The target is an ANTAR domain-containing protein from Segetibacter.

Target sequence, possibly a single domain: MQSTETIKEVVEQLQNVQLAFTVQINSYQQLQRELAERLNYLITHDFSLVVSILYRLDISEKKLKQLLAQTREATAGDIIAELIVERQLQKIETRKAFKNNPPDIPEAERW

Starting nanobody, numbered sequentially along the chain: DVQLVESGGGLVQPGGSLRLSCAASGRTFSRRTMGWFRQAPGKEREFVVAIDKDGSTKDAVSLEGRFTISRDNAKNTVYLQINSLRPEDTAVYYCASGFLYLDPLSPNENFYLYWGQGTLVTVSS

This is the structural model for those sequences.
């Protein structure tokens, strides 16, 4: 299945934006399900927190609105959870790529 | 949210061909990258081939083009055509579905959110 270390890293990042989980998360499918449930609850009970979380996680409001309009069989929490998980995975993979293959030093910074 | 069910596995002879199917639930199928992975006994799961929402494909170079993916969005189904089967192709084959948005063709299984149960392909020697 998927990397347990990467899952732990995603869960840790979500704790930093007040999306902590009370159960151990062992797969992305489980993460998606738990996160969607939490977000559906927050949408009805503390919507301003959801907006704050989206800004802190760099989730595009325009992309979210497009997906919500196109995906009628999924709840808003389901769609937002997928975007969050995908965004965190992108950030983790970008950091791993920089660590293994750091970007070239700009020409203006050479000797 | 998305359930994936593979079918079409079985016992085949070396040099033969086999077509696997993966039926997906839900109405988001046409917007997701779909992929096939496999796991041989005692080995780590490995990427086989993927197809994005626009029909572009990426395959593992080591498989020498013997694995072809296609999709039928009207049937919510993705297919894997396996040709020139070899004993080393014996494995459980898994169908996988990517994320709904910004879902690139990727050999990295971390970019696949939903997974099927797998279907066993055995190539007899």
């Amino acid at each position: 299945m998927q990397s347990t270390e990467t899952i732990k890293e995603v869960v840790e990042q979500l704790q930093n934006v007040q999306l902590a989980f009370t159960v151990q998360i062992n797969s992305y499918q489980q993460l998606q399900r738990e996160l969607a449930e939490r977000l559906n609850y927050l949408i009805t009970h503390d919507f301003s927190l959801v907006v704050s979380i989206l800004y802190r996680l760099d989730i595009s409001e325009k992309k979210l609105k497009q997906l919500l309009a196109q995906t009628r069989e999924a709840t808003a929490g389901d769609i937002i959870a997928e975007l969050i998980v995908e965004r965190q995975l992108q950030k983790i993979e970008t950091r791993k790529a920089f660590k293994n293959n750091p970007p070239d030093i700009p020409e203006a910074e050479r000797w | 949210d998305v359930q994936l069910v593979e079918s079409g596995g079985g016992l085949v002879q070396p040099g033969g061909s086999l077509r696997l199917s993966c039926a997906a639930s839900g109405r988001t199928f046409s917007r997701r990258t779909m992929g096939w992975f496999r796991q041989a006994p005692g080995k780590e799961r490995e990427f086989v081939v993927a197809i994005d929402k626009d029909g572009s494909t990426k395959d593992a170079v080591s498989l020498e083009g013997r694995f072809t993916i296609s999709r039928d969005n009207a049937k919510n189904t993705v297919y894997l055509q396996i040709n020139s089967l070899r004993p080393e192709d014996t494995a459980v084959y898994y169908c996988a579905s990517g994320f709904l948005y910004l879902d690139p063709l990727s050999p990295n299984e971390n970019f696949y959110l939903y997974w099927g149960q797998g279907t066993l392909v055995t190539v007899s020697s």

All structures here, and every gain, loss or lack of change in binding, are computed rather than measured.

What does p.Arg27His + p.Leu113Lys do to the nanobody, whose CDR1 Arg27 rests against target Glu73 and whose CDR3 Leu113 meets target Tyr28, Gln32 and Glu82?

Prediction: The candidate is a poorer predicted binder than the start, which remains the working design. It cannot be placed reliably on the target. Lysine may fit leucine's niche badly, but either mutation could be responsible.

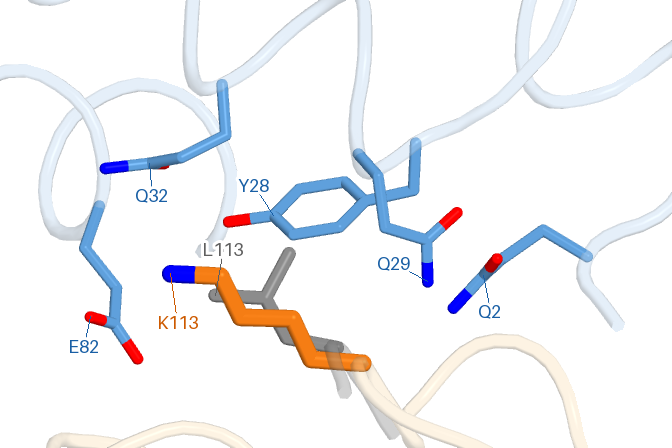
Binder p.Leu113Lys, old side chain gray and new orange, appears with target Tyr28, Gln32 and Glu82 in blue. The close-ups each come from a single predicted structure, whose polar contacts are dashed; some don't hold up in repeat predictions, and the text doesn't count them.

How does p.Arg27Tyr + p.Asn108Arg fare, given that binder Arg27 touches target Glu73 and CDR3 Asn108 hydrogen-bonds to target Glu93?

Prediction: It comes out behind, with no dependable binding geometry. Losing a positive charge beside Glu73, or replacing a short hydrogen-bonding side chain with a long one, might be the cause.

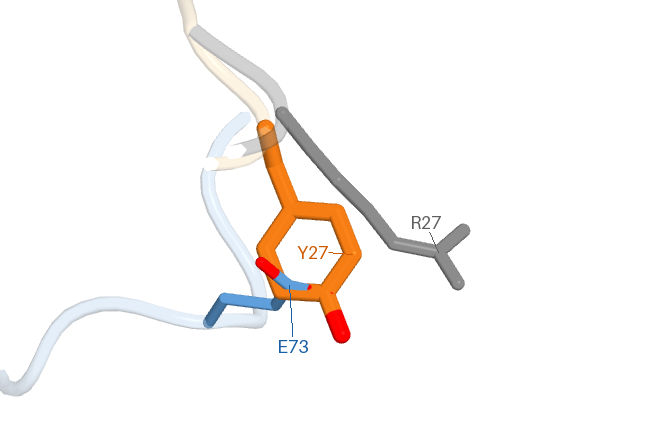
Binder p.Arg27Tyr is overlaid on the earlier pose beside target Glu73.

What about p.Tyr101Asp + p.Asn110Leu in CDR3, where Tyr101 lies against target Lys63 and Leu67, and Asn110 only grazes target Ser3, Thr6, Tyr28, Leu89 and Glu93?

Prediction: This candidate is predicted to bind far more tightly and becomes the working design. Asp101 just brushes target Leu67, while Leu110 settles against target Glu93. Leucine may cover the nonpolar stem of that glutamate, and removing the bulky tyrosine may also help; their contributions are not separated.

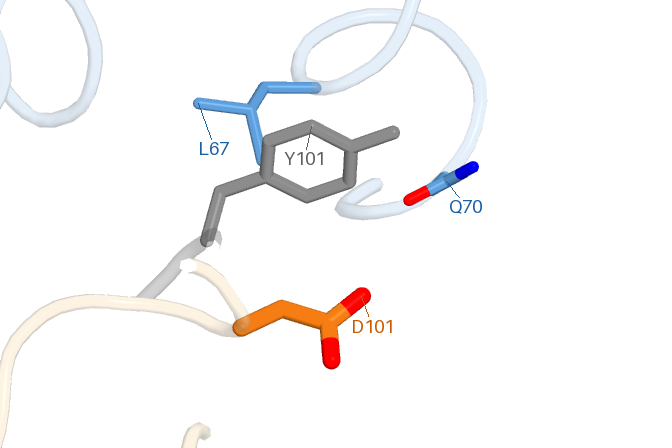
Binder p.Tyr101Asp is shown near target Leu67 and Gln70.

What follows from p.Asp103Glu + p.Leu110Arg, when CDR3 Asp103 has no lasting target contact and Leu110 leans on target Glu93?

Prediction: Predicted binding is much weaker, and the complex is uncertain. Arginine could in principle pair with Glu93, but this site may prefer a hydrophobic side chain. An effect of binder Glu103 on the loop is also possible.

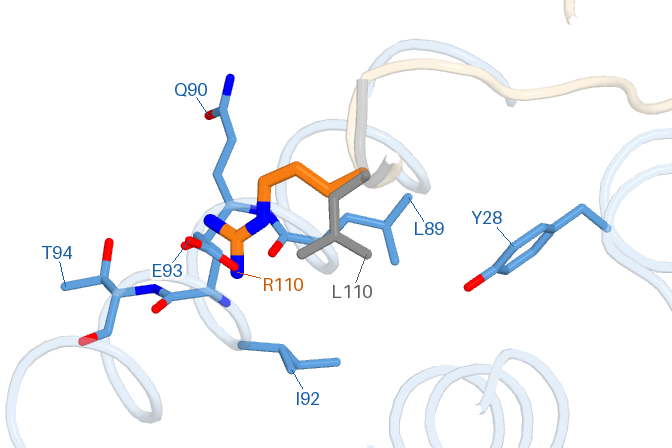
Binder p.Leu110Arg is overlaid on the earlier pose near target Leu89 and Glu93.

What happens with p.Arg32Pro + p.Phe99Ile, where CDR1 Arg32 forms a salt bridge with target Glu82 and CDR3 Phe99 covers target Glu82, Val85, Glu86 and Leu89?

Prediction: The candidate falls far behind and finds no convincing placement. Proline cannot keep the salt bridge and restricts the backbone, while isoleucine lacks phenylalanine's broad face. Either could undermine the hold on this helix.

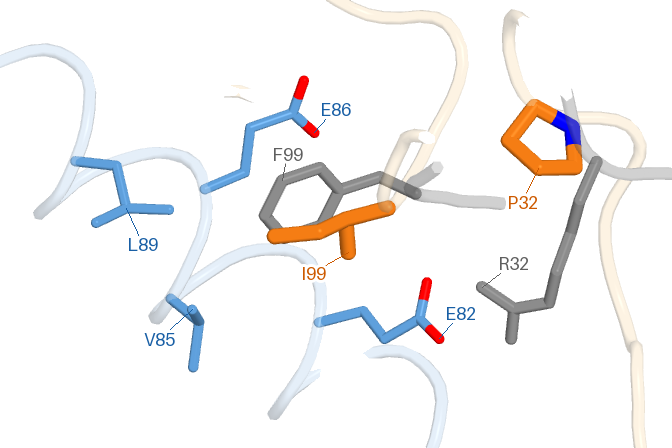
Binder p.Arg32Pro + p.Phe99Ile appears with target Glu82, Val85, Glu86 and Leu89.

How does p.Asp101Gly compare, removing a CDR3 side chain that only skims target Leu67?

Prediction: It is a far better predicted binder, so the working design now carries Gly101 and Leu110. The Gly101 backbone hydrogen-bonds to target Lys63. Elsewhere, framework Asp1 gains contact with target Arg33, and CDR3 Phe111 with target Leu89. Glycine's small size and flexibility probably let the loop seat better, and shedding a negative charge near an acidic helix may help.

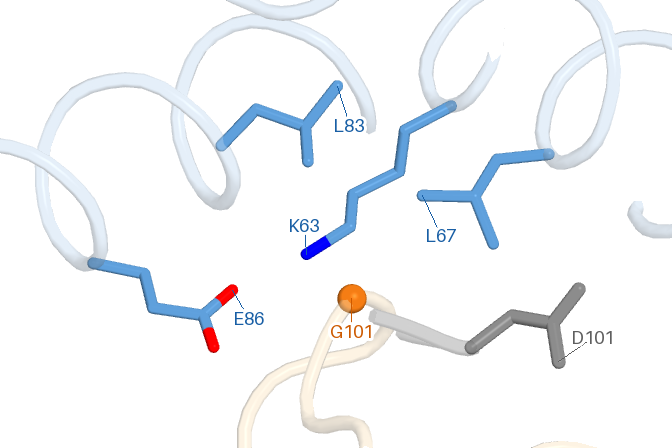
Binder p.Asp101Gly is drawn with target Lys63, Leu67, Leu83 and Glu86.

What is the effect of p.Leu110Asp + p.Phe111Leu, with binder Leu110 now touching target Leu89 and Glu93, and Phe111 touching target Leu89 and Gln90?

Prediction: The pair is predicted to bind more weakly. Asp110 hardly reaches Leu89, while Leu111 keeps Leu89 but loses Gln90. Binder Leu102 gains a backbone hydrogen bond to target Glu86, and binder Glu109 stops packing against target Met1. Thinner hydrophobic cover around Leu89 is a plausible cause, as is an acid near Glu93.

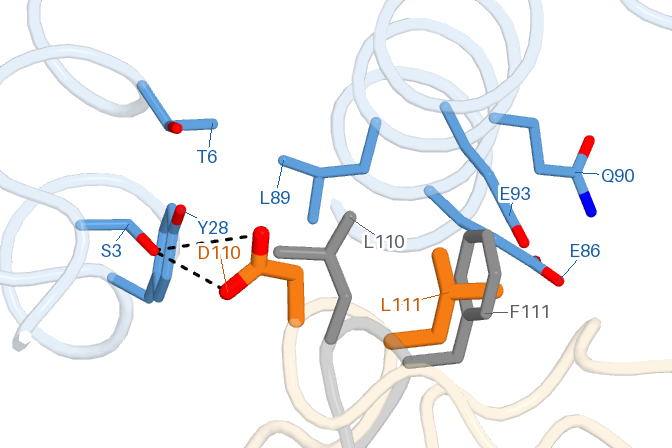
Binder p.Leu110Asp + p.Phe111Leu appears with target Leu89, Gln90 and Glu93.

Where does p.Leu102Met + p.Glu109Arg land, given that CDR3 Leu102 grazes target Glu86, and Glu109 lies against target Met1 and hydrogen-bonds to its backbone?

Prediction: It comes out behind the working design. Met102 makes a backbone hydrogen bond to Glu86, Arg109 merely brushes target Gln2, and binder Asp1 loses its packing with target Arg33. This candidate alone cannot show which mutation is costly.

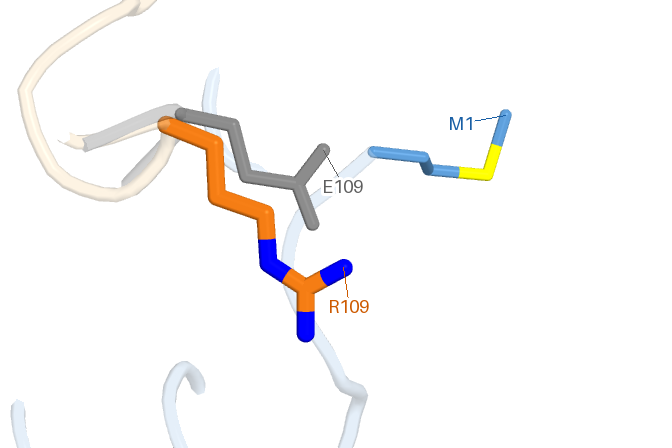
Binder p.Glu109Arg is shown beside target Met1.

What does p.Phe99Lys + p.Leu113Asp do, when binder Phe99 spans target Glu82, Val85, Glu86 and Leu89, and Leu113 contacts target Tyr28 and Glu82 while its backbone hydrogen-bonds to target Gln29?

Prediction: The result is a much poorer predicted binder with no trustworthy pose. Despite the nearby glutamates, these sites probably reward nonpolar packing, and burying charges there would cost them their surrounding water.

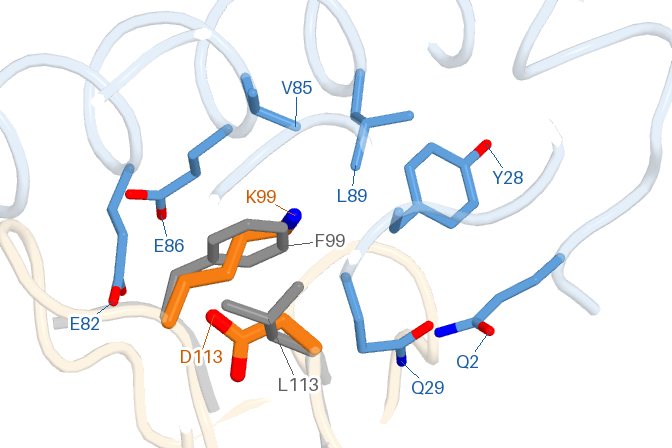
Binder p.Phe99Lys + p.Leu113Asp is overlaid on the earlier pose near target Tyr28, Glu82 and Val85.

And p.Tyr114Arg, at the end of CDR3, where the tyrosine rests on target Gln29?

Prediction: Weaker binding is expected. Arg114 still meets Gln29, and binder Phe111 gains target Glu93, but binder Asp1, Glu109 and Leu110 lose their packing against target Arg33, Met1 and Glu93, respectively. The tyrosine ring may help orient the wider interface.

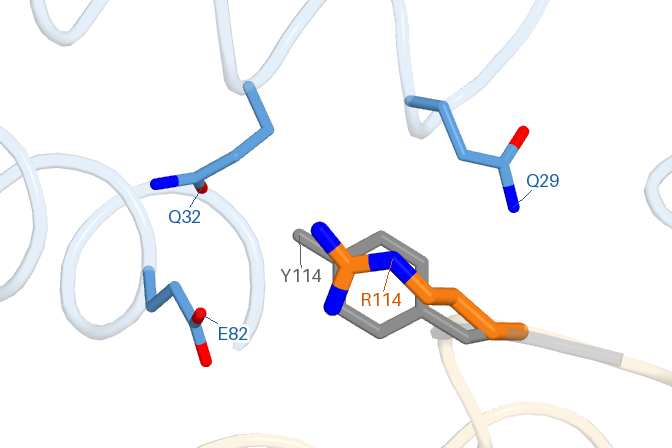
Binder p.Tyr114Arg is drawn with target Gln29, Gln32 and Glu82.

How does p.Leu100Lys + p.Phe111Arg perform, where CDR3 Leu100 touches target Thr71 and Glu82, hydrogen-bonding to the latter through its backbone, and Phe111 covers target Leu89 and Gln90?

Prediction: It comes out far behind. Lys100 keeps the backbone bond, touches target Ile79 and forms a salt bridge with Glu82; Arg111 forms another with target Glu86 but leaves Leu89. Binder Gly101 loses its bond to target Lys63, and binder Asp103 ends up near the like-charged Glu86. The new ion pairs apparently cannot repay the lost hydrophobic contact and disturbed loop.

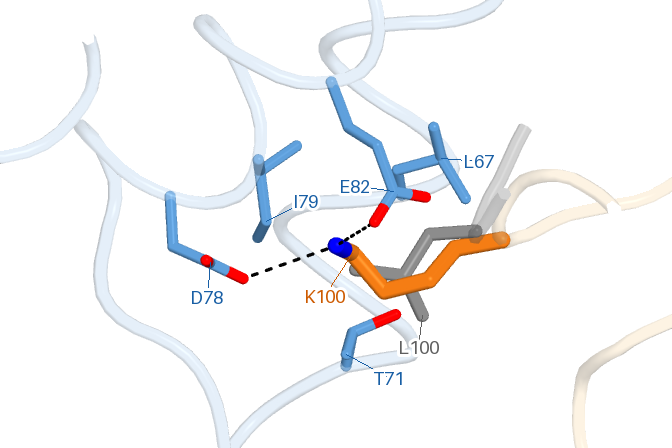
Binder p.Leu100Lys appears with target Thr71, Ile79 and Glu82.

What comes of p.Phe99Trp, which enlarges the binder ring lying over target Glu82, Val85, Glu86 and Leu89?

Prediction: This mutation alone makes a far poorer predicted binder. Trp99 reaches target Tyr28 but gives up Glu86, which binder Leu102 now engages. Packing is lost between binder Phe111 and target Leu89, and between binder Glu109 and target Met1. The larger ring seems to displace its neighbours, suggesting a site sized for phenylalanine.

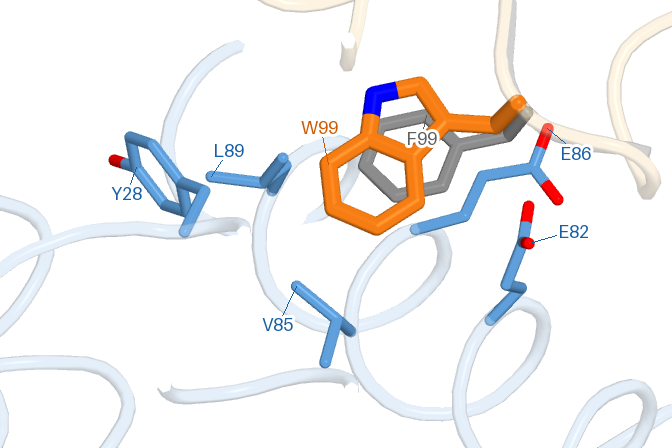
Binder p.Phe99Trp is shown among target Tyr28, Glu82, Val85, Glu86 and Leu89.

What does p.Glu109Arg do by itself, replacing the binder glutamate that touches and hydrogen-bonds to target Met1?

Prediction: The candidate comes out about level and is not kept. Arg109 lies against Met1 without the hydrogen bond. Since charge reversal is tolerated, the earlier loss with p.Leu102Met + p.Glu109Arg probably stems from the methionine or the combination.

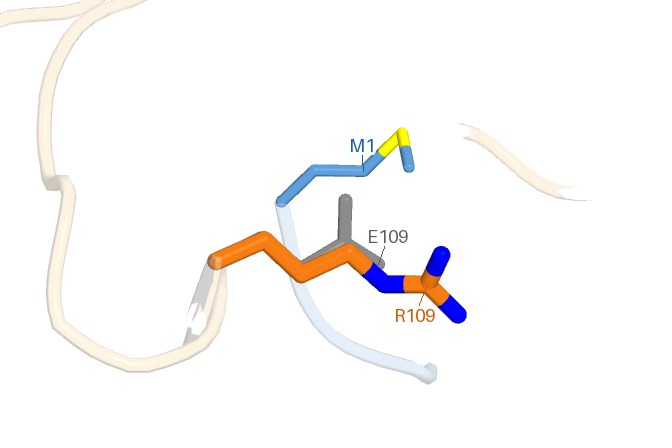
Binder p.Glu109Arg is drawn next to target Met1.

What if p.Glu109Gly removes that side chain from beside target Met1 altogether?

Prediction: Predicted binding is essentially unchanged, and the working design retains Glu109. Gly109 makes no persistent target contact, so the interaction with this probably mobile chain end appears to add little.

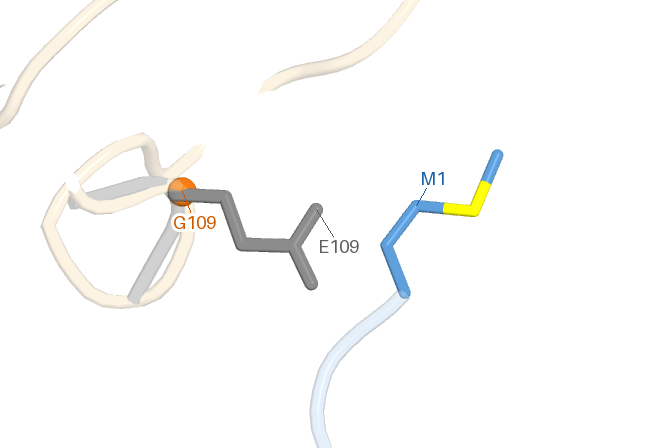
Binder p.Glu109Gly appears with target Met1.

How does p.Arg31His + p.Tyr114Leu fare, when CDR1 Arg31 hydrogen-bonds to the target Gln70 backbone and forms a salt bridge with target Glu73, and binder Tyr114 meets target Gln29?

Prediction: It is predicted to bind far more weakly. His31 touches target Thr71 and hydrogen-bonds to Glu73, Leu114 stays on Gln29, and binder Asp1 no longer packs against target Arg33. Shorter and mostly neutral, histidine may be a poor substitute for arginine, though the missing tyrosine could matter too.

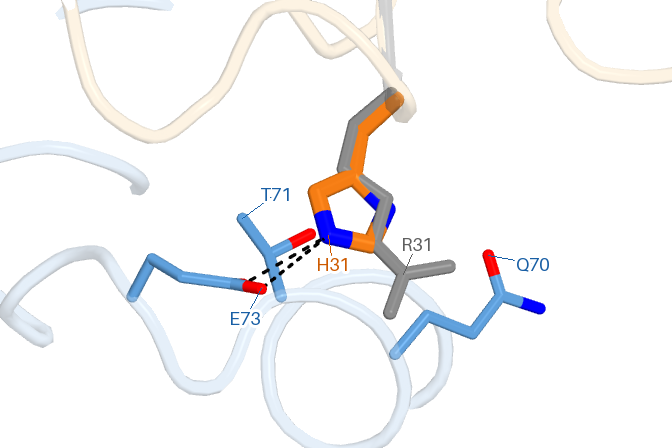
Binder p.Arg31His is shown with target Gln70, Thr71 and Glu73.

What about p.Arg31His + p.Tyr114Asn, again changing the binder's partners for target Gln70, Glu73 and Gln29?

Prediction: This candidate comes out behind the working design. His31 makes the same contacts as before, Asn114 scarcely reaches Gln29, and binder Asp1 again loses its packing. The drop is smaller than with Leu114, perhaps because a polar residue better suits the surroundings of Gln29; the contacts alone do not explain it.

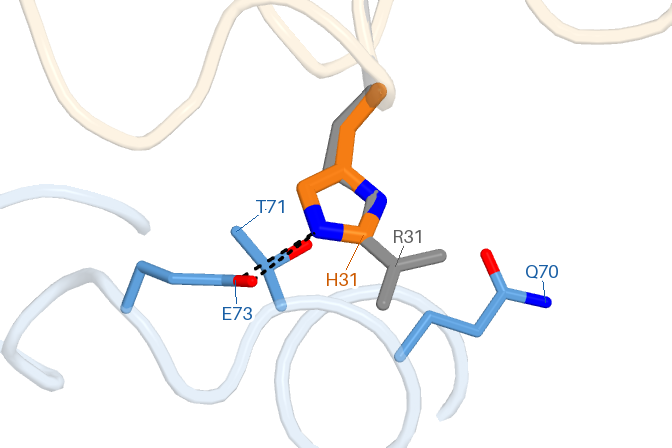
Binder p.Arg31His is drawn near target Gln70, Thr71 and Glu73.

The best design overall carries p.Tyr101Gly + p.Asn110Leu. It is a far better predicted binder than the start, with a confidently modelled interface.

Its sequence: DVQLVESGGGLVQPGGSLRLSCAASGRTFSRRTMGWFRQAPGKEREFVVAIDKDGSTKDAVSLEGRFTISRDNAKNTVYLQINSLRPEDTAVYYCASGFLGLDPLSPNELFYLYWGQGTLVTVSS

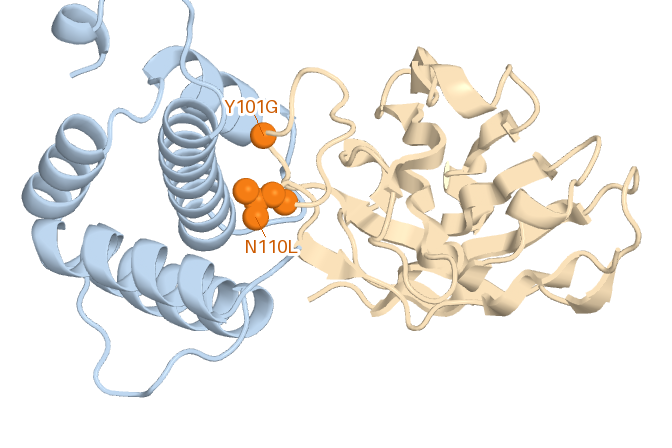
The whole complex shows the target in pale blue and the binder in pale orange, with side chains that differ from the start as orange spheres.

What does this target want from a binder?

The predictions favor hydrophobic CDR3 side chains along the target helix from Glu82 to Glu93: binder Phe99, Leu100, Leu110, Phe111 and Leu113, with phenylalanine preferred over tryptophan at 99. They favor glycine at binder position 101, whose backbone reaches target Lys63, and tyrosine at 114 against target Gln29. In CDR1, Arg31 and Arg32 supply positive partners for target Glu73 and Glu82. Evidence is most direct for binder positions 99, 101 and 114, since the others change only in pairs. Position 109 accepts glutamate, arginine or glycine.

The predictions disfavor putting charges in place of the hydrophobic CDR3 residues, even where new salt bridges form, and every candidate that gives up a CDR1 arginine comes out behind.